# Stepwise mutation of a nanobody against a Flavobacterium DinB-like protein

The starting design is a 119-residue nanobody that sits against helices and loops of its target, a DinB-like domain-containing protein from Flavobacterium, mainly through CDR2.

Target: MSIQIINQLESALGETVALLSSFNEEQINKIPFEGSWTAAQVGRHLYKSEADIDQLFYAPAQPAGRQPDERAEGLKQILLDYSTKMKSPDFIIPEDMEFDKARLITSLAEANDKMLKAVSGTDLTDIAPLEDGNPLQGSTKLEVVHFITYHTMRHNHQINKIKEIVQ

Starting design: QVQLQESGGGLVQAGGSLRLSCAASERTSDFHSMGWYRQAPGKEREFVATIFRLGVTLYADSVKGRFTISRDNAKNTVYLQMNSLKPEDTAVYYCAAVQYRLGKELFYWGQGTQVTVSS

This is the structural model for those sequences.
């Protein structure tokens, strides 16, 4: 049921690490154009979006009472439309600073490992227990996996565009 | 230095409601979690509710359906809405926050606010 999206998640997470690793220290912190994040800032944003997400998967939850992937196609259409501009919630906006490449990559790899372990070991069909007003409120844990996958793919595309400019 | 300041405690009759607030000296989104514990006279401090950085909520079984944890990140404040209060909810309520820094877990407590529920 969920194996395809979990494989896509693992692939997208691995691609982030590979992409960031391909920048040198100066390039990863170079602003590609006015108003843009650096590649390091994109990586930091992904870290802030993903760190501790295992809590969501391990948290006690209620049955959905619907198909657990009902919202997945809508999320895909929104997140993989690279022509649209999207605004991040304040708590996942990266700091306006330079980041150490090795620490950034290590933190992402550690967060990714915790996430993949939690996703693989959890029944994903229940509603994620999220606060009122969260953009993913009402989503199943499976739909959160879809969100993370497409969100990561979107930012991998962004990192690729940055790489073309700063190389 | 992280500081947590609770407010909103008081005396209320059974069946009533109170809303606790906890103002933090740092952005609430910078904590791994923020939440509430309580300690009744002669008892150990017990977990009540937590909200994690990404918005996941967790409740003790004794308060599920009656208490709601929420936050306002613009005000660096976490709330506990307590409805259908019972005499058993009488306790000092403590705001708590958890932060990871340089791989270490740091646990912070507020001073506590008294909630008293009369029969």
């Amino acid at each position: 049921m969920s194996i395809q999206i979990i494989n896509q998640l693992e692939s997208a997470l691995g691609e982030t690490v590979a992409l960031l690793s391909s920048f040198n220290e100066e390039q990863i912190n170079k602003i590609p154009f006015e108003g843009s994040w650096t590649a390091a800032q994109v990586g930091r944003h992904l870290y802030k979006s993903e760190a501790d997400i295992d809590q969501l998967f391990y948290a006690p939850a209620q049955p959905a009472g619907r198909q657990p992937d009902e919202r997945a196609e809508g999320l895909k259409q929104i997140l993989l439309d690279y022509s649209t501009k999207m605004k991040s919630p304040d708590f996942i906006i990266p700091e306006d600073m330079e980041f150490d490449k090795a620490r950034l990559i290590t933190s992402l790899a550690e967060a990714n490992d915790k996430m993949l372990k939690a996703v693989s070991g959890t029944d994903l069909t229940d509603i994620a227990p999220l606060e009122d007003g969260n953009p993913l409120q009402g989503s199943t844990k499976l739909e959160v996996v879809h969100f993370i996958t497409y969100h990561t793919m979107r930012h991998n595309h962004q990192i690729n565009k940055i790489k073309e400019i700063v190389q | 230095q992280v500081q947590l300041q609770e407010s909103g405690g008081g005396l209320v009759q059974a069946g009533g409601s109170l809303r606790l607030s906890c103002a933090a000296s740092e952005r609430t989104s910078d904590f791994h979690s923020m939440g509430w514990y309580r300690q009744a006279p002669g008892k150990e401090r017990e977990f009540v509710a937590t909200i994690f950085r990404l918005g996941v909520t967790l409740y003790a079984d004794s308060v599920k359906g009656r208490f709601t944890i929420s936050r306002d990140n613009a005000k660096n404040t976490v709330y506990l809405q307590m409805n259908s209060l019972k005499p058993e909810d009488t306790a000092v309520y403590y705001c708590a926050a958890v932060q990871y820094r340089l791989g270490k877990e740091l646990f912070y407590w507020g001073q506590g606010t008294q909630v008293t529920v009369s029969s």

All structures and outcomes here are computed, and none rests on measurement. Numbering is sequential along each chain, not by an antibody scheme.

Binder L54 lies among target S49, I53 and F91, while the backbones of binder L54, G55 and T57 hydrogen-bond to target N134, E131 and P129, respectively. Target E131 also meets binder I51 and forms a salt bridge with framework R71. CDR1 contributes through S29 and H32. Each step mutates the template, the best binder so far, and is judged against it.

Step 1. H32Q replaces a CDR1 histidine that rests on target D52 and hydrogen-bonds to both D52 and Q55. The predicted consequence for complex formation is a loss, and the template stays. The variant cannot be placed reliably, so its contacts are unknown. Glutamine can also form hydrogen bonds, which suggests that this ability alone is insufficient here.

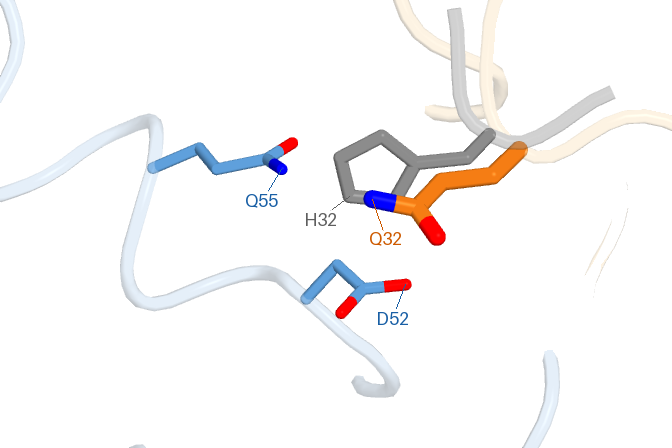
H32Q beside target D52 and Q55, with the old side chain in gray, the new one in orange and target residues in blue. The close-ups each come from a single predicted structure, whose polar contacts are dashed; the text counts only contacts that most of the models share.

Step 2. T57L alters a CDR2 threonine that touches target E131 and shares a backbone hydrogen bond with target P129. The variant gains predicted affinity and becomes the template. Leucine keeps both interactions and adds packing against target L130, although binder R53 stops packing against target K48. The added hydrophobic contact probably explains the gain.

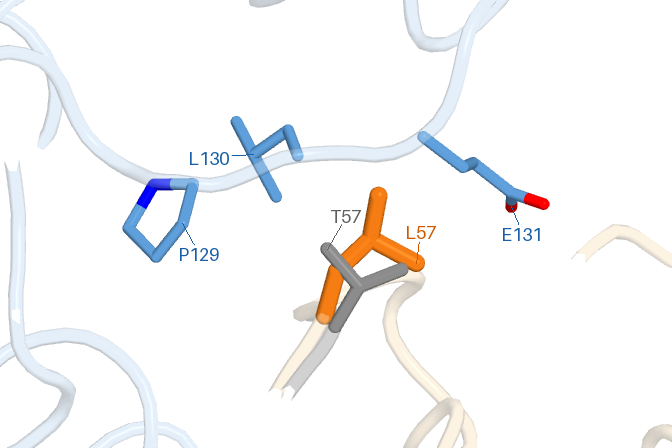
T57L with target P129, L130 and E131.

Step 3. R53A and G55Y change two CDR2 residues: the arginine hydrogen-bonds to the backbone of target K48 and A51, and the glycine pairs backbone to backbone with target E131. Predicted binding is greatly weakened relative to the template, which is kept. No dependable pose emerges. Lost arginine bonds, crowding by tyrosine, or both could be responsible.

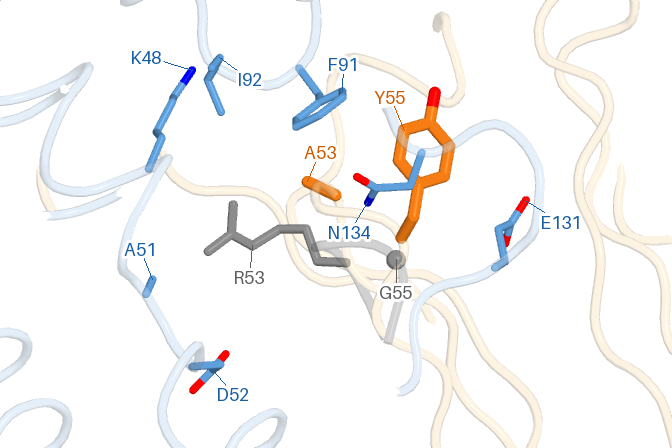
R53A and G55Y near target K48, A51, E131 and N134.

Step 4. F52K replaces a ring lying against target Q55, and L54I reshapes the leucine among target S49, I53 and F91. Together they sharply weaken computed affinity and are discarded. The model leaves the binder's position uncertain. Lysine substitutes charge for aromatic surface and isoleucine branches closer to the backbone, so either might disturb the fit of CDR2.

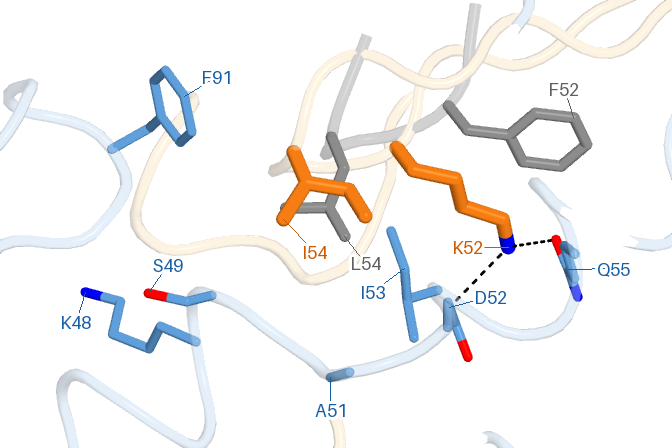
F52K and L54I near target S49, I53, Q55 and F91.

Step 5. R53G removes the side chain bonded to the backbone of target K48 and A51, while G55S adds a small one where the binder backbone meets target E131. The expected outcome for target engagement is a large loss, leaving the template unchanged. Contacts cannot be assigned. Even serine may be unwelcome at position 55, but losing the arginine could suffice.

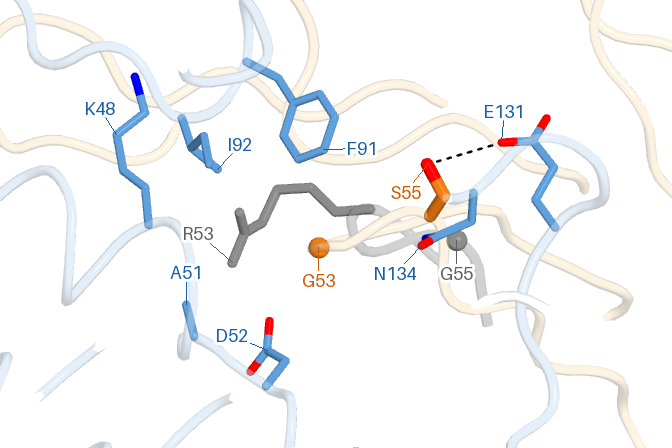
R53G and G55S with target K48, A51, E131 and N134.

Step 6. S29V in CDR1 and L54Y in CDR2 change two neighbours of target F91, the leucine also touching target S49 and I53. Introducing them greatly decreases predicted affinity, and neither is retained. The complex is poorly defined. Tyrosine may be too large for the leucine's site, although valine's share is unknown.

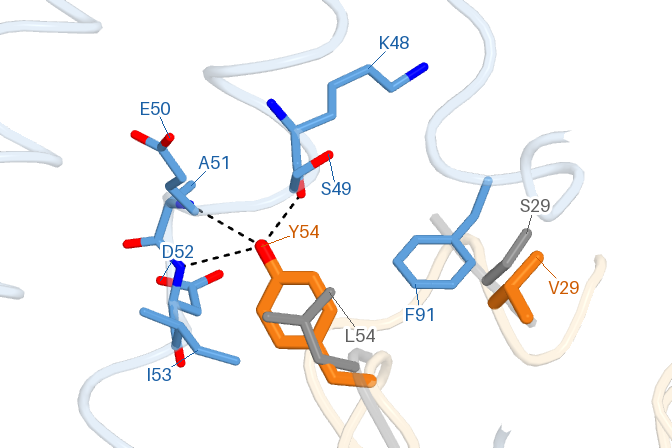
S29V and L54Y with target S49, I53 and F91.

Step 7. R53Q and G55Y replace the arginine that reaches the backbone of target K48 and A51 and the glycine paired with target E131. The modelled consequence for complex formation is a large loss, so the template stands. No reliable placement results. A polar side chain at 53 does not rescue the tyrosine variant, perhaps because glutamine lacks arginine's reach or because the ring itself interferes.

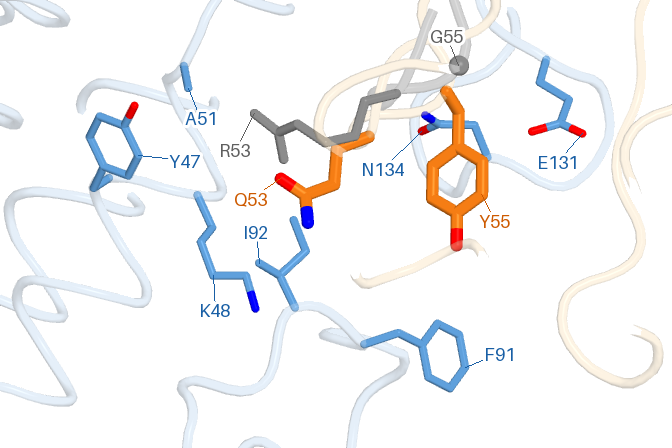
R53Q and G55Y beside target K48, A51, F91 and E131.

Step 8. L57E puts a carboxylate in place of the leucine lying against target L130 and E131. The variant shows a steep loss of predicted affinity and is dropped. Its pose is uncertain, but the effect belongs to this single mutation. Glutamate plausibly sacrifices hydrophobic packing while bringing negative charge close to target E131 and D132.

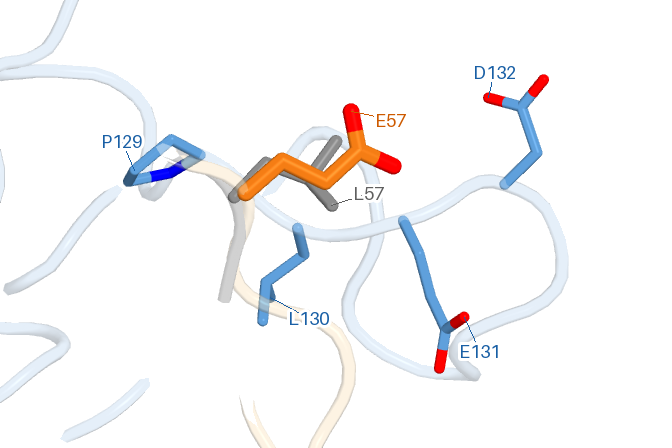
L57E laid onto the template's pose, with target P129, L130, E131 and D132.

Step 9. H32T replaces the histidine bonded to target D52 and Q55, and L57N the leucine against target L130 and E131. Binding is predicted to be much weaker than for the template, which remains. The new contacts are unresolved. Threonine may fall short of the histidine's partners, and asparagine, though similar to leucine in size, is a polar partner for target L130.

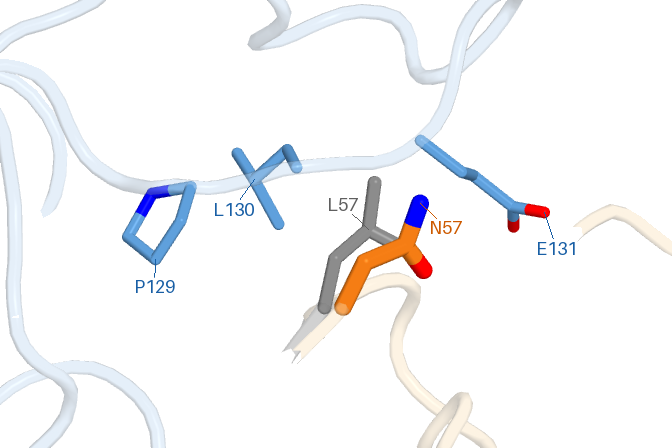
L57N laid onto the template's pose, with target P129, L130 and E131.

Step 10. F52T shrinks the residue touching target Q55, and G55L enlarges the one whose backbone bonds to target E131. The pair severely weakens expected affinity and is set aside. No trustworthy arrangement is found. Position 55 may need glycine's compactness or backbone freedom, though removing the phenylalanine ring is another possible cause.

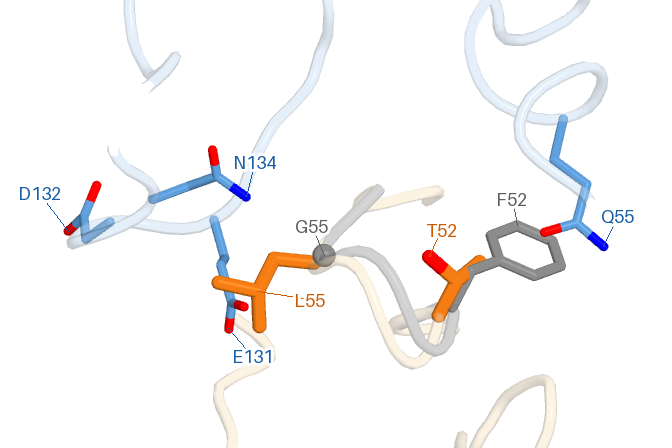
F52T and G55L laid onto the template's pose, with target Q55, E131, D132 and N134.

Step 11. R27Q neutralizes a CDR1 arginine that forms a salt bridge with target D90 in the template, and L57F enlarges the leucine against target L130 and E131. The computed outcome for engagement is a large loss, and the template is kept. Without a settled pose, the missing charge pair cannot be distinguished from a poor fit of the rigid ring.

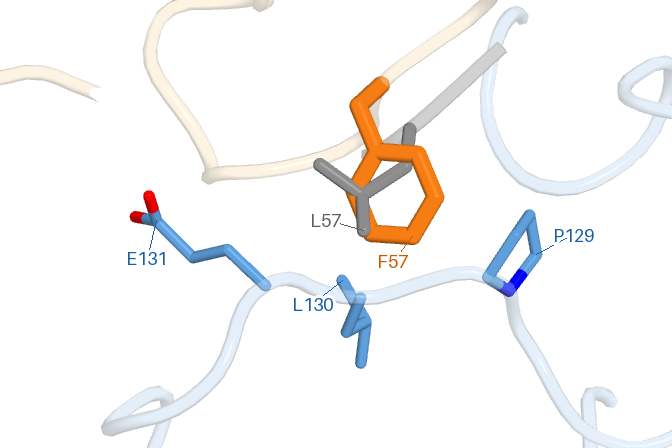
L57F with target P129, L130 and E131.

Step 12. H32K replaces the histidine bonded to target D52 and Q55, and Y100R replaces a CDR3 tyrosine with no persistent target contact. Introducing both increases predicted affinity, giving a new template. Binder K32 rests on target D52 without the histidine's hydrogen bonds, while binder R100 forms a salt bridge with that aspartate, despite the like charge of target K114 nearby. Binder R53 regains packing against target K48, and binder L54 reaches target E50. Added positive charge around the aspartate probably helps, though neither mutation is tested alone.

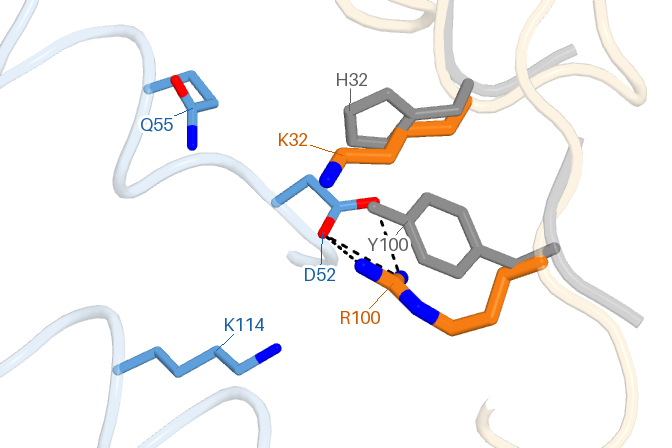
H32K and Y100R with target D52, Q55 and K114.

Step 13. R53E reverses the charge of the arginine that lies along target K48 and bonds to the backbone of K48 and A51, and G55Y replaces the glycine paired with target E131. The predicted consequence for complex formation is a large loss, so both are dropped. The binding geometry is undetermined. Glutamate cannot donate arginine's hydrogen bonds, and tyrosine may obstruct the backbone pairing.

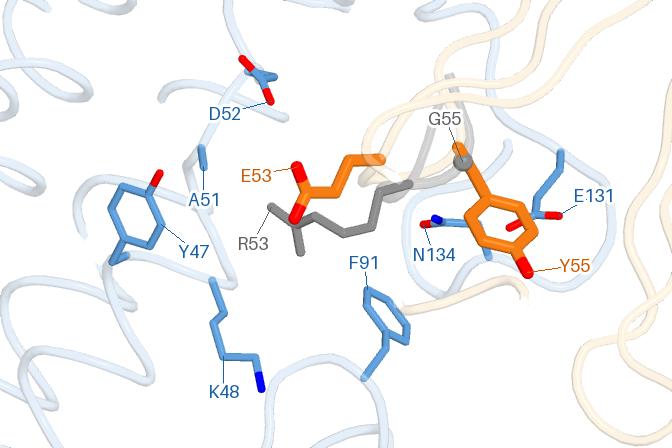
R53E and G55Y laid onto the template's pose, with target K48, A51, E131 and N134.

Step 14. R53W and R100W exchange two arginines for tryptophan, the first engaging target K48 and A51 and the second target D52. The variant falls far below the template in predicted affinity and is not kept. It has no dependable orientation. Losing the salt bridge and forcing a bulky ring against the target backbone are both plausible causes.

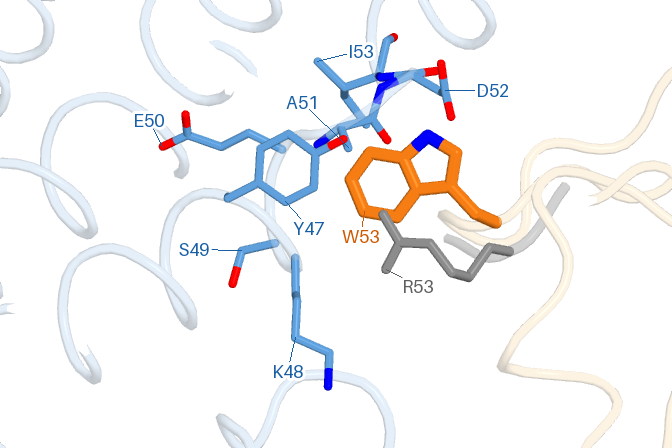
R53W laid onto the template's pose, with target residues Y47 through I53.

Step 15. S29L and K32A alter the CDR1 residues touching target F91 and D52, respectively. Modelled binding is weakened relative to the template, which stays. Leucine still touches target F91, but alanine makes no lasting contact, and binder L54 loses touch with target E50. Removing the lysine beside the aspartate is the likelier cause, although the leucine may contribute.

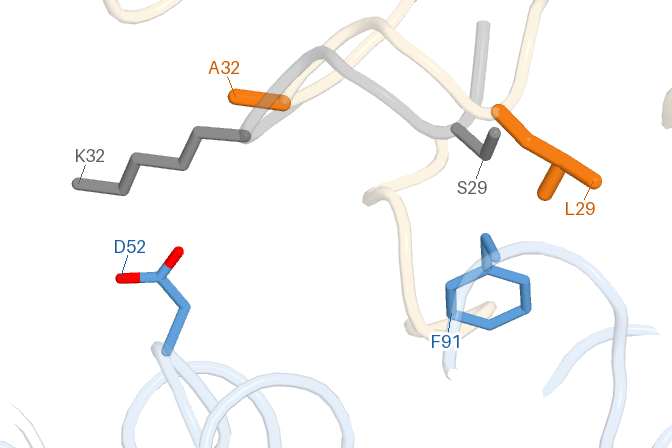
S29L and K32A with target D52 and F91.

Step 16. K32H restores histidine where lysine rests on target D52, and L57N replaces the leucine now against target P129, L130 and E131. The pair greatly weakens predicted affinity and is discarded. No clear pose is obtained. Because earlier templates accommodate histidine, suspicion falls mainly on the polar asparagine, consistent with step 9.

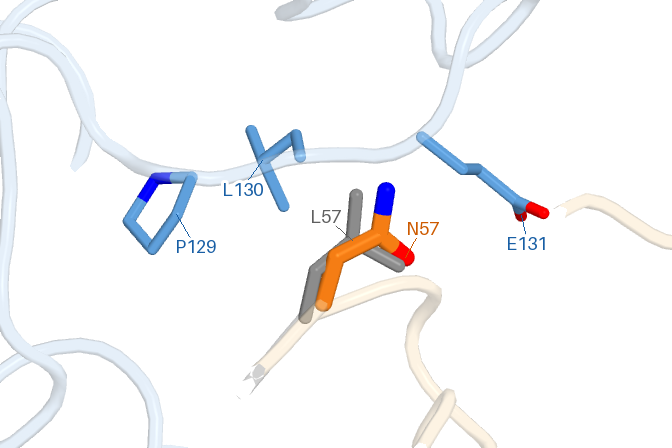
L57N beside target P129, L130 and E131.

Step 17. V56I extends a CDR2 valine touching target L56, and L58N replaces a leucine resting on target P60. The predicted outcome for engagement is an improvement, and the variant becomes the template. Binder I56 contacts target I53, Q55 and L56, whereas binder N58 only grazes target P60. Binder R53 trades its hydrogen bond to the backbone of target A51 for one to that of F91, and binder S29 and L54 lose contact with target F91 and E50, respectively. Fuller packing by isoleucine may drive the gain, but the two mutations are not separated.

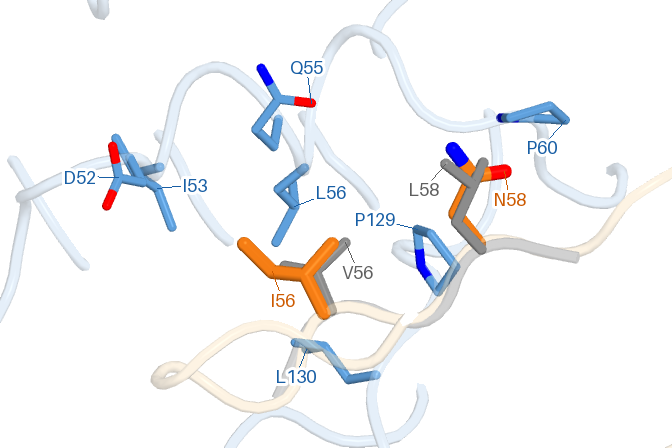
V56I and L58N with target I53, Q55, L56 and P60.

Step 18. F52L replaces the ring against target Q55, and I56Y the isoleucine among target I53, Q55 and L56. Introducing them greatly decreases computed affinity, so the template stands. Leucine still meets target Q55, while tyrosine keeps target I53 and L56 and exchanges Q55 for L130. These modest contact changes do not explain so large a loss.

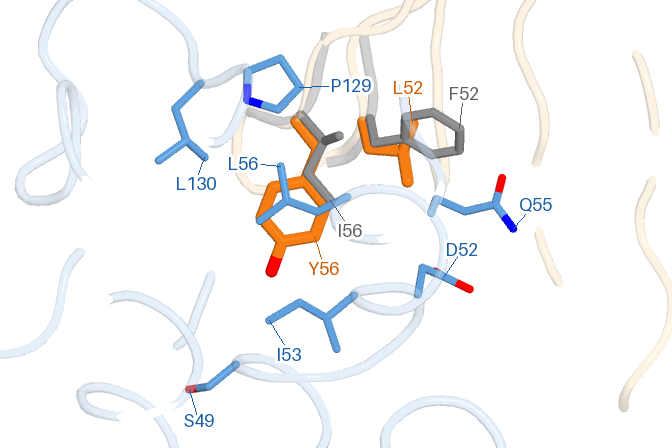
F52L and I56Y with target I53, Q55, L56 and L130.

The best design overall is the template from step 17, carrying H32K, V56I, T57L, L58N and Y100R. It is predicted to bind far better than the starting design, and its interface is modelled with confidence.

Final design: QVQLQESGGGLVQAGGSLRLSCAASERTSDFKSMGWYRQAPGKEREFVATIFRLGILNYADSVKGRFTISRDNAKNTVYLQMNSLKPEDTAVYYCAAVQRRLGKELFYWGQGTQVTVSS

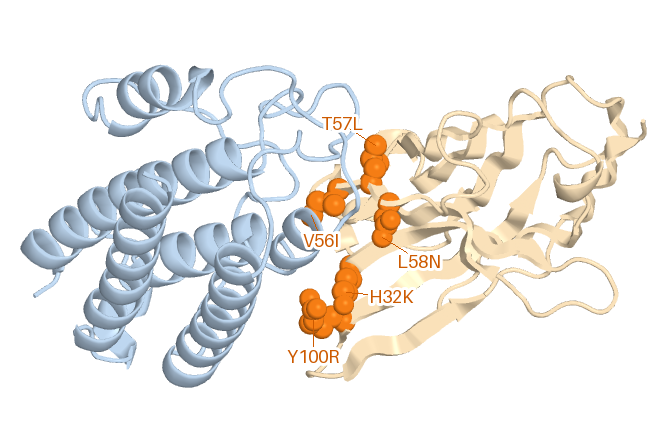
The final complex, with the target in pale blue, the binder in pale orange and side chains that differ from the start as orange spheres.

The predictions favor an interface carried by binder residues 51 to 57, with backbone hydrogen bonds to target P129, E131 and N134. Medium-sized aliphatic side chains suit this stretch: binder L54 against target S49, I53 and F91, binder I56 against target I53, Q55 and L56, and binder L57 against target L130. The favored binder also keeps F52 on target Q55, R53 donating hydrogen bonds to the target backbone, and glycine at 55, although positions 52 to 56 are only ever changed alongside another mutation. Around this core, the predictions favor positive charge facing the target's acidic residues, with binder K32 and R100 at target D52 and binder R71 at target E131.

The clearest thing to avoid is negative charge at binder position 57. Glutamine in place of histidine at 32 also lowers predicted affinity on its own. On the less direct evidence of paired mutations, the predictions disfavor replacing binder F52, R53 or G55, placing asparagine at 57, shortening the side chain at 32, and introducing aromatic rings at 54, 56 or 57.